# An antibody Fv against a putative mannose-6-phosphate isomerase

A strand tyrosine, within reach of both antibody chains, marks this site on a putative mannose-6-phosphate isomerase from metagenomes. All structures and binding effects described here are computed, not measured.

Target sequence: MEKIERRWGYEEILVNNEEYCCKILRIEKGKGCSYHYHPVKKETWIPWGGSIRVNIKGSEFILTEPYTLNPSTPHTFYGLTEGAILEISTHHDDNDLVRLKEDVYE

Starting Fv, heavy and light variable domains: VH: QVQLKQSDAELVKPGASVKISCKASGYTSNGFNMHWVKQKPEQGLDWIGYIISSYGYVKYNEKFKDKVTLTADKSSSTASMHLNSLTSEDSAVYFCKRDDEDGEYWGQGTTLTVSS VL: DILMTQSHKFMSTSVGDRVSITCKASQDIGDYLAWYQQKPGRSPKVLIYSASTRNTGVPDRFTGSGSGTDFTLTISNVQSEDLTDYFCQQVLDGLPTFGVGTKLELK

Predicted structure:
């Protein structure tokens, strides 16, 4: 299992092949990722512990059930508590990313 | 330290084509997610589009889709913007821009002057 | 497209003054707004993101405020180096748009 450190916590990559990807996003309290979108990747966020606030193209809510992000949909998450998101997606490529807003949380 | 270096200013005739390049250096991640922005002398900024080099994926602002072609060369870490059928309305400063986790980086700008 | 309107293209001020530059969005953009400063011959630099958060190294005299549709950049104790151009930008959707800018000039 590959682990990738982020400013907001870390990612645990369970699988990432040419067709699909599964990650666990481990999120620190008071931290969040950039507001961004993926031109190609389609992903589903499944709540995986704690209380995580999400913003999907300006709509803000607490992630309490699976939510599917179609390609090119801007999104971000924020840890109201320490918590996690299980991310199931098509193939992940780090270059498949358009940032709209920097990470703003510490 | 990430830097974006753009090609030199261009003076071109109407009807010609031009290529403006943007080379990344000091780069710590492997991505080529490059945005392009147009700035006319008296007015604000227009977002032109972006390119993702790994896929060759390009997104254009609708108003530029017939004017601009974006390309990238992964081996040289260089993104390029080709502008065709130049008119005086294309005279502007063009910026390349890149965002990553460490911040926002801009090229120095390339002045394009279209004059007969 | 989300239209960003800066009602004053030019504003006159003096060193030491307090000045406020306004920006209005054509729809509710929450706090997804940035302020940029641009000096002549230079590329834009982000001053404020998320409507009110100063970027690293930006002096305390720059303050961003507002949310929704109405936003303000306030410069207290204006310095001579502040007499330049300021743009707002929305980043709510995947097509960022800019205000036309406000030029701050010596009175």
């Amino acid at each position: 299992m590959e682990k990738i450190e982020r400013r907001w916590g870390y990612e645990e990559i369970l699988v990432n092949n040419e067709e699909y990807c599964c990650k666990i996003l481990r999120i620190e309290k008071g931290k969040g990722c950039s507001y961004h979108y993926h031109p190609v990747k389609k992903e589903t966020w499944i709540p995986w512990g704690g209380s995580i606030r999400v913003n999907i193209k300006g709509s803000e809510f607490i992630l309490t059930e699976p939510y599917t992000l179609n390609p090119s949909t801007p999104h971000t998450f924020y840890g109201l508590t320490e918590g996690a998101i299980l991310e199931i997606s098509t193939h992940h490529d780090d270059n498949d990313l358009v940032r709209l807003k920097e990470d703003v949380y510490e | 330290q990430v830097q974006l270096k753009q090609s030199d200013a261009e003076l071109v005739k109407p009807g010609a084509s031009v290529k403006i390049s943007c080379k990344a250096s000091g780069y710590t991640s492997n991505g080529f997610n490059m945005h392009w922005v147009k700035q006319k002398p008296e007015q604000g900024l227009d977002w032109i589009g972006y390119i993702i080099s790994s896929y060759g994926y390009v997104k254009y602002n609708e108003k530029f889709k017939d004017k601009v072609t974006l390309t990238a060369d992964k081996s040289s870490s260089t993104a390029s913007m080709h502008l065709n059928s130049l008119t005086s309305e294309d005279s502007a400063v063009y910026f390349c821009k890149r965002d990553d986790e460490d911040g926002e980086y801009w090229g120095q700008g390339t002045t394009l002057t279209v004059s007969s | 497209d989300i239209l960003m309107t800066q009602s004053h293209k030019f504003m006159s001020t003096s060193v030491g003054d307090r000045v406020s530059i306004t920006c209005k969005a054509s729809q509710d953009i929450g706090d997804y707004l940035a302020w940029y400063q641009q000096k002549p011959g230079r590329s834009p630099k982000v001053l404020i993101y998320s409507a009110s958060t100063r970027n690293t190294g930006v002096p305390d005299r720059f303050t961003g405020s507002g949310s929704g549709t109405d936003f303000t950049l306030t410069i207290s104790n204006v310095q001579s180096e502040d007499l330049t151009d300021y743009f707002c930008q929305q980043v709510l959707d995947g097509l960022p748009t800019f205000g036309v800018g406000t030029k701050l000039e010596l009175k």

The tyrosine is target Y37. Numbering runs sequentially along each chain, rather than by an antibody scheme. Each design is compared with the reference, the best design so far, which is initially the starting Fv.

## CDR-H2 and CDR-L3

Design 1 combines heavy-chain Y55L and Y57L. The first tyrosine lies against target V40, D93 and D96, the second against target P39. In the computational screen, the pair is predicted to strengthen binding and becomes the reference. The leucines keep these contacts except V40, and heavy-chain S54 gains a hydrogen bond to target N95. Smaller side chains may let the loop settle better.

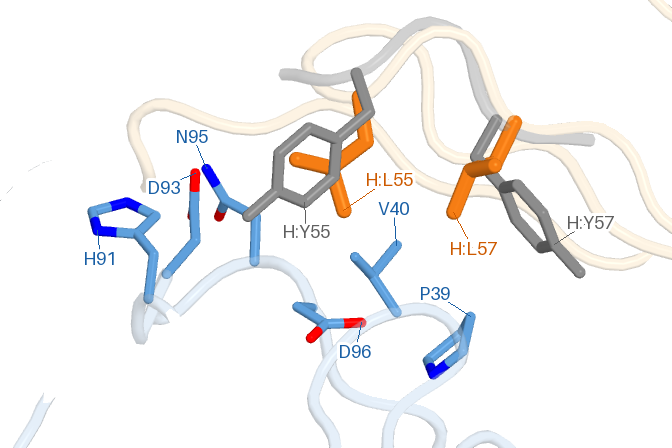
Heavy-chain Y55L and Y57L near target P39, V40, D93 and D96, with old side chains gray, new ones orange and target residues blue. These views use one predicted model apiece and draw its polar contacts as dashes; the discussion ignores those that don't recur across predictions.

Design 2 makes light-chain G94E, where glycine grazes target Y37, P74 and L100. The binder is predicted to grip far worse, and the mutation is dropped. No reliable pose emerges to explain why.

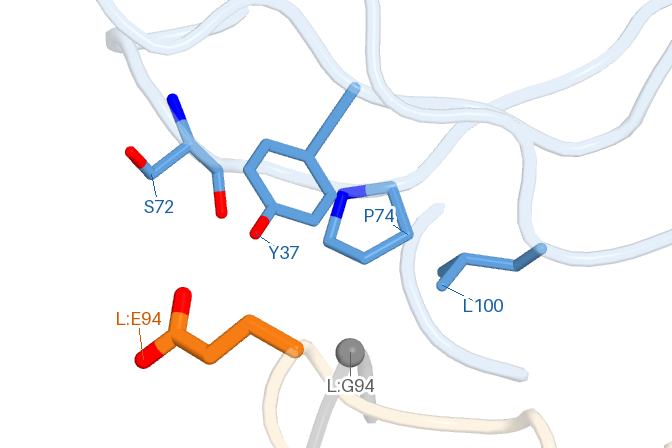
Light-chain G94E near target Y37, P74 and L100.

## CDR-H1 and the light-chain loops

Design 3 introduces heavy-chain N33Q in CDR-H1, where asparagine now only brushes target L97. This is a predicted improvement for binding and is kept. Glutamine hydrogen-bonds to the L97 backbone, which its extra methylene probably makes easier to reach.

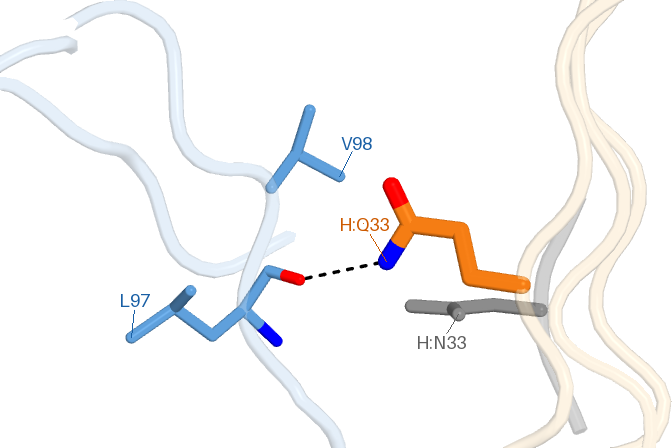
Heavy-chain N33Q beside target L97 and V98.

Design 4 carries light-chain D31N, replacing a CDR-L1 aspartate that forms a salt bridge with target K101. Incorporating it is expected to boost affinity, and it joins the reference. The asparagine makes only faint contact with K101, so the contacts do not explain the gain.

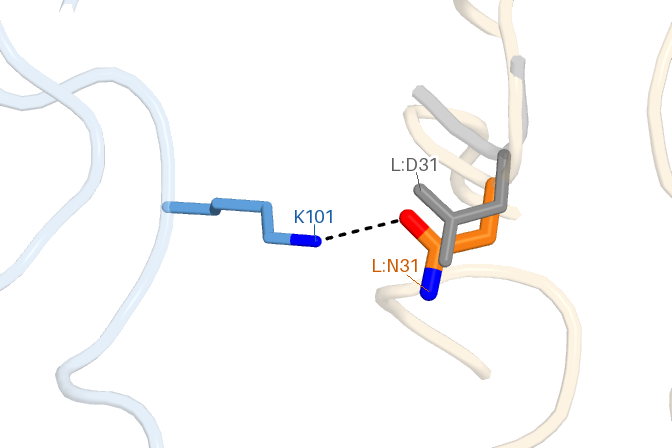
Light-chain D31N beside target K101.

Design 5 tests light-chain G94E on the updated reference, with glycine still skimming target Y37, P74 and L100. The predicted change in binding is negligible, and the reference stands. Glutamate rests on Y37 and forms a salt bridge with target K57, perhaps offset by light-chain V91 losing its packing on L100. The contrast with design 2 suggests that background matters.

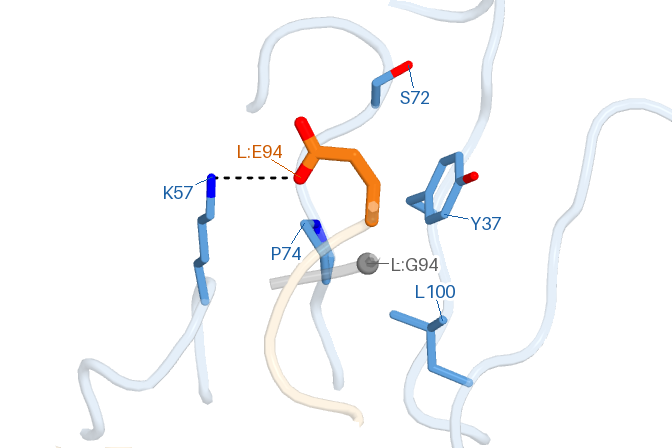
Light-chain G94E among target Y37, K57, P74 and L100.

Design 6 makes light-chain Y32W. The tyrosine packs against target Y35, N55 and K101 and hydrogen-bonds to N55. For predicted binding, the mutation is detrimental and is discarded. Tryptophan keeps those contacts and adds target T76, but heavy-chain E101 ends up near target D103. The larger ring may shift the Fv toward this repulsion.

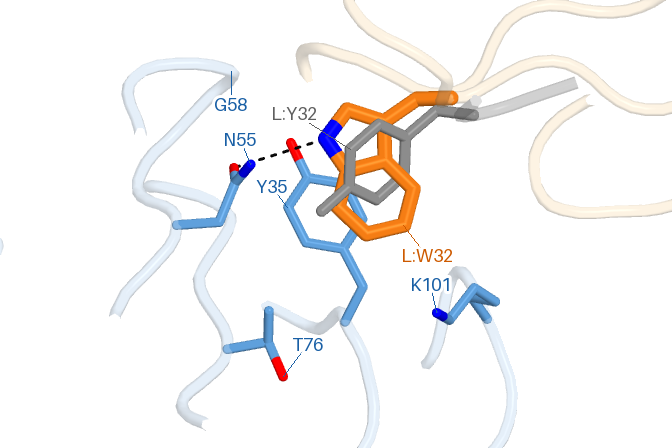
Light-chain Y32W among target Y35, N55, T76 and K101.

## Core and rim across both chains

Design 7 combines heavy-chain K59R and G103I with light-chain P96V. The lysine and proline have no persistent target contact, and the glycine grazes target E102. The screen predicts weaker binding, so the set is dropped. The arginine hydrogen-bonds to target Y37, but heavy-chain D102 approaches the like-charged target E102 and light-chain S50 loses its hydrogen bond to target K101. No single mutation can be blamed.

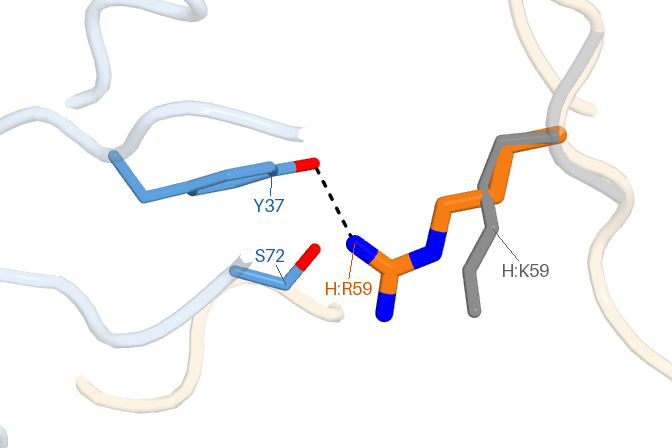
Heavy-chain K59R near target Y37 and S72.

Design 8 pairs light-chain V91M and D93Y in CDR-L3. The valine sits against target L100, while the aspartate brushes target K57 and P74. The modelled grip is far worse, and neither is kept. The pose is uncertain, though two larger side chains could crowd this loop.

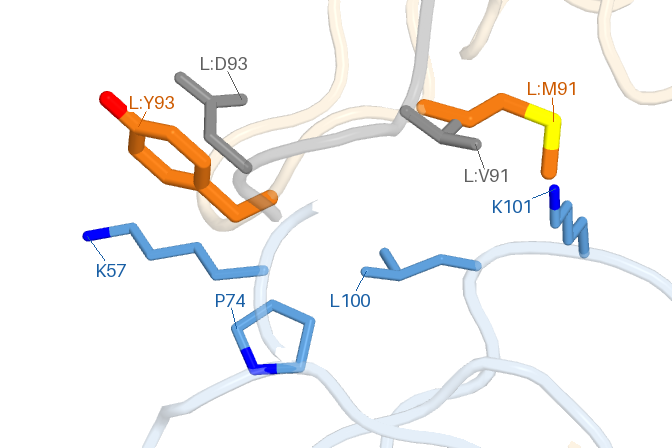
Light-chain V91M and D93Y near target K57, P74 and L100.

Design 9 brings together heavy-chain N30Q and L55V with light-chain framework Y49F. The asparagine skims target N95, the leucine rests on target D93 and D96, and the tyrosine skims target E102. The set is a large predicted setback and is discarded. Valine contacts N95 instead of the aspartates, while the other two positions remain marginal. Its shorter reach is a plausible but unisolated cause.

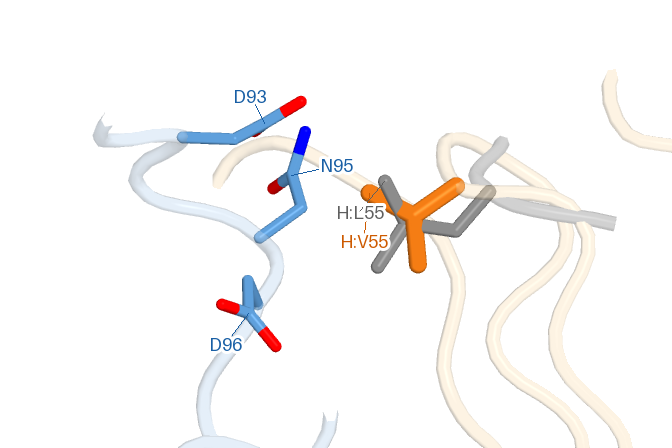
Heavy-chain L55V near target D93, N95 and D96.

Design 10 combines heavy-chain Y50D and D102E. The CDR-H2 tyrosine hydrogen-bonds to target Y37 and lies against target V98; the CDR-H3 aspartate grazes target E102. Incorporating both is expected to reduce affinity sharply, and the reference stands. No dependable pose results, but trading a packed ring for a short carboxylate is probably costly.

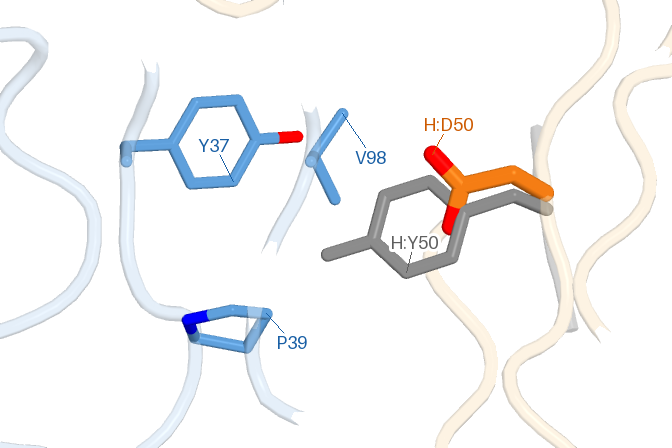
Heavy-chain Y50D near target Y37, P39 and V98.

Design 11 makes heavy-chain I52V and D99Y with light-chain S50R. The isoleucine lightly contacts target P39, N95 and V98, the aspartate brushes target R99, and the serine hydrogen-bonds to target K101. The predicted change is a large decrease in binding, and all are dropped. Without a trustworthy pose, repulsion between the arginine and K101 is only one possibility.

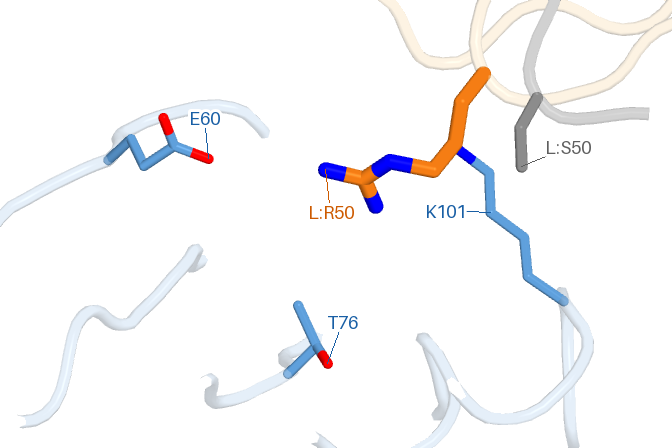
Light-chain S50R near target E60, T76 and K101.

Design 12 pairs heavy-chain N30V and S54R. The asparagine grazes target N95, and the serine hydrogen-bonds to it. For predicted binding, the pair is detrimental and is set aside. Valine remains peripheral, while arginine leans on N95 without the hydrogen bond, whose loss may contribute.

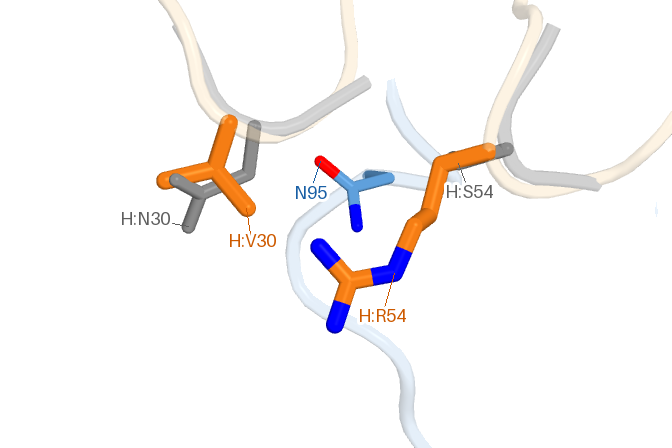
Heavy-chain S54R and N30V beside target N95.

Design 13 combines heavy-chain K59R and G103I with light-chain G94E. The lysine has no lasting contact, the heavy-chain glycine skims target E102, and the light-chain glycine skims target Y37, P74 and L100. The screen predicts stronger binding, and all three enter the reference. Glutamate again engages Y37 and target K57, while heavy-chain Y50 and L57 gain packing on target P39 and V40, respectively. The arginine only brushes P39, and the isoleucine makes no stable contact. Since G94E alone is neutral on the same reference, the benefit seems to depend on the combination.

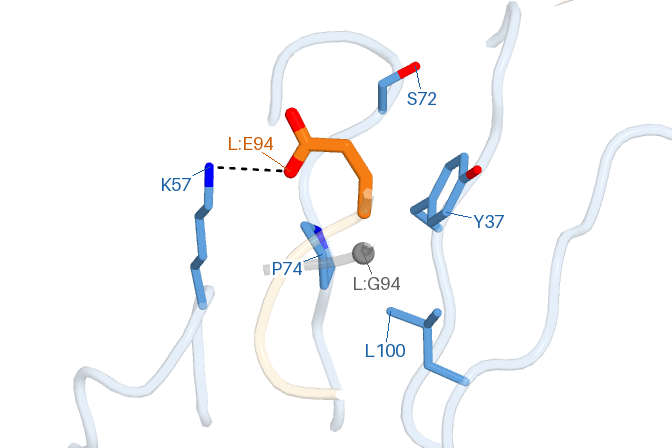
Light-chain G94E near target Y37, K57, P74 and L100.

## Heavy-chain contacts from target D93 to V98

Design 14 introduces heavy-chain H35N, where histidine lightly contacts target V98. The binder is predicted to grip far worse, so histidine stays. Asparagine has no persistent target contact, and packing is lost between heavy-chain I52 and target N95 and between light-chain S50 and target K101. Histidine may support the surrounding loops.

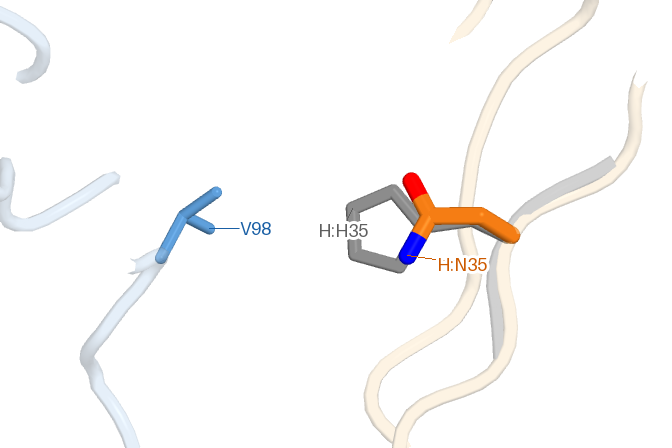
Heavy-chain H35N near target V98.

Design 15 makes heavy-chain Q33N, replacing the glutamine bonded to the target L97 backbone. This is a large predicted setback, and glutamine stays. Asparagine bonds to the target N95 backbone instead, and neighboring contacts rearrange. As in design 3, the longer amide appears to hold L97 more reliably.

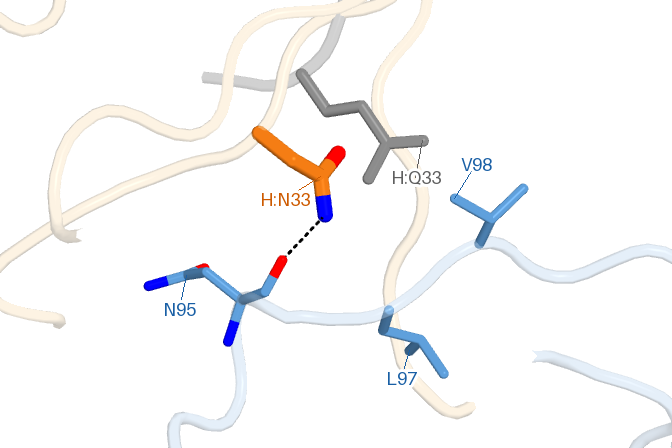
Heavy-chain Q33N near target N95, L97 and V98.

Design 16 carries heavy-chain L55Y, where leucine lies against target D93 and D96. Incorporating it is expected to reduce affinity greatly, so leucine remains. Tyrosine adds target V40, but heavy-chain G31 and S54 lose their hydrogen bonds to target N95, and heavy-chain L57 loses V40. The ring probably displaces its neighbors, consistent with design 1.

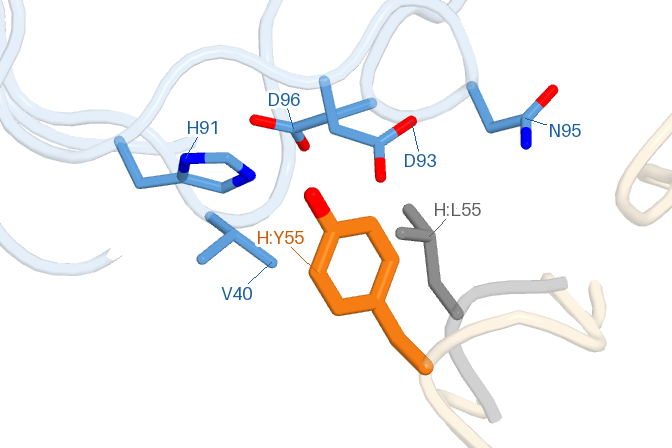
Heavy-chain L55Y near target V40, D93, N95 and D96.

## CDR-L3 at target Y37 and K57

Design 17 makes light-chain E94Y. The glutamate packs against target Y37 and pairs with target K57. The predicted change is a decrease in binding, and glutamate stays. Tyrosine retains the Y37 contact while light-chain D93 takes over the salt bridge, apparently an inadequate substitute in this background.

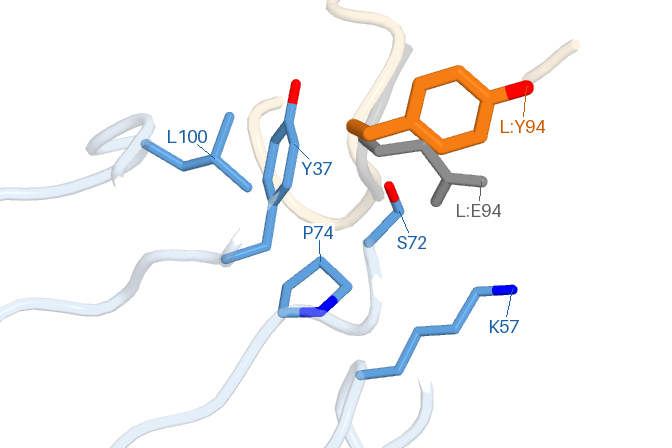
Light-chain E94Y near target Y37, K57 and P74.

## What the target favors

Design 13 is the best overall, with a confidently modelled interface and far stronger predicted binding than the starting Fv. It carries heavy-chain N33Q, Y55L, Y57L, K59R and G103I, plus light-chain D31N and G94E.

Final sequence: VH: QVQLKQSDAELVKPGASVKISCKASGYTSNGFQMHWVKQKPEQGLDWIGYIISSLGLVRYNEKFKDKVTLTADKSSSTASMHLNSLTSEDSAVYFCKRDDEDIEYWGQGTTLTVSS VL: DILMTQSHKFMSTSVGDRVSITCKASQDIGNYLAWYQQKPGRSPKVLIYSASTRNTGVPDRFTGSGSGTDFTLTISNVQSEDLTDYFCQQVLDELPTFGVGTKLELK

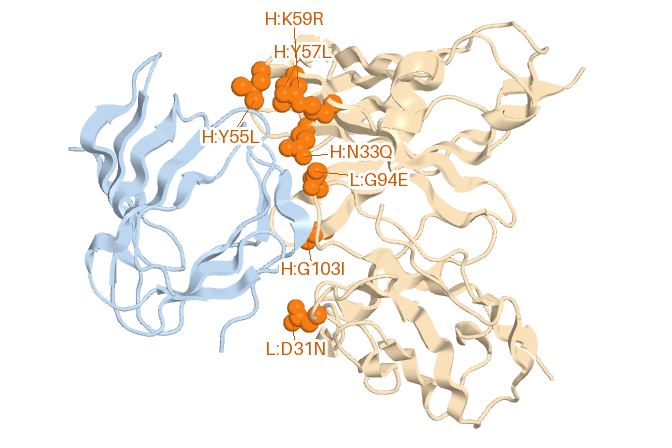
The final complex, with the target pale blue, the binder pale orange and side chains that differ from the start as orange spheres.

On the heavy chain, the predictions favor glutamine at 33 for the target L97 backbone, histidine at 35, and leucine at 55 against target D93 and D96. Leucine at 57 covers target P39 and V40, tyrosine at 50 engages target Y37, and serine at 54 bonds to target N95, although none of these three is tested alone.

On the light chain, they favor a neutral amide at 31 beside target K101 and tyrosine at 32 against target Y35 and N55. Glutamate at 94 suits target Y37 and K57, with a gain seen only alongside heavy-chain R59 and I103.

The predictions argue against asparagine at heavy-chain 33 or 35, tyrosine at heavy-chain 55 or light-chain 94, and tryptophan at light-chain 32. Extra bulk or charge is best avoided where it may cost hydrogen bonds to the target loop around N95 and L97.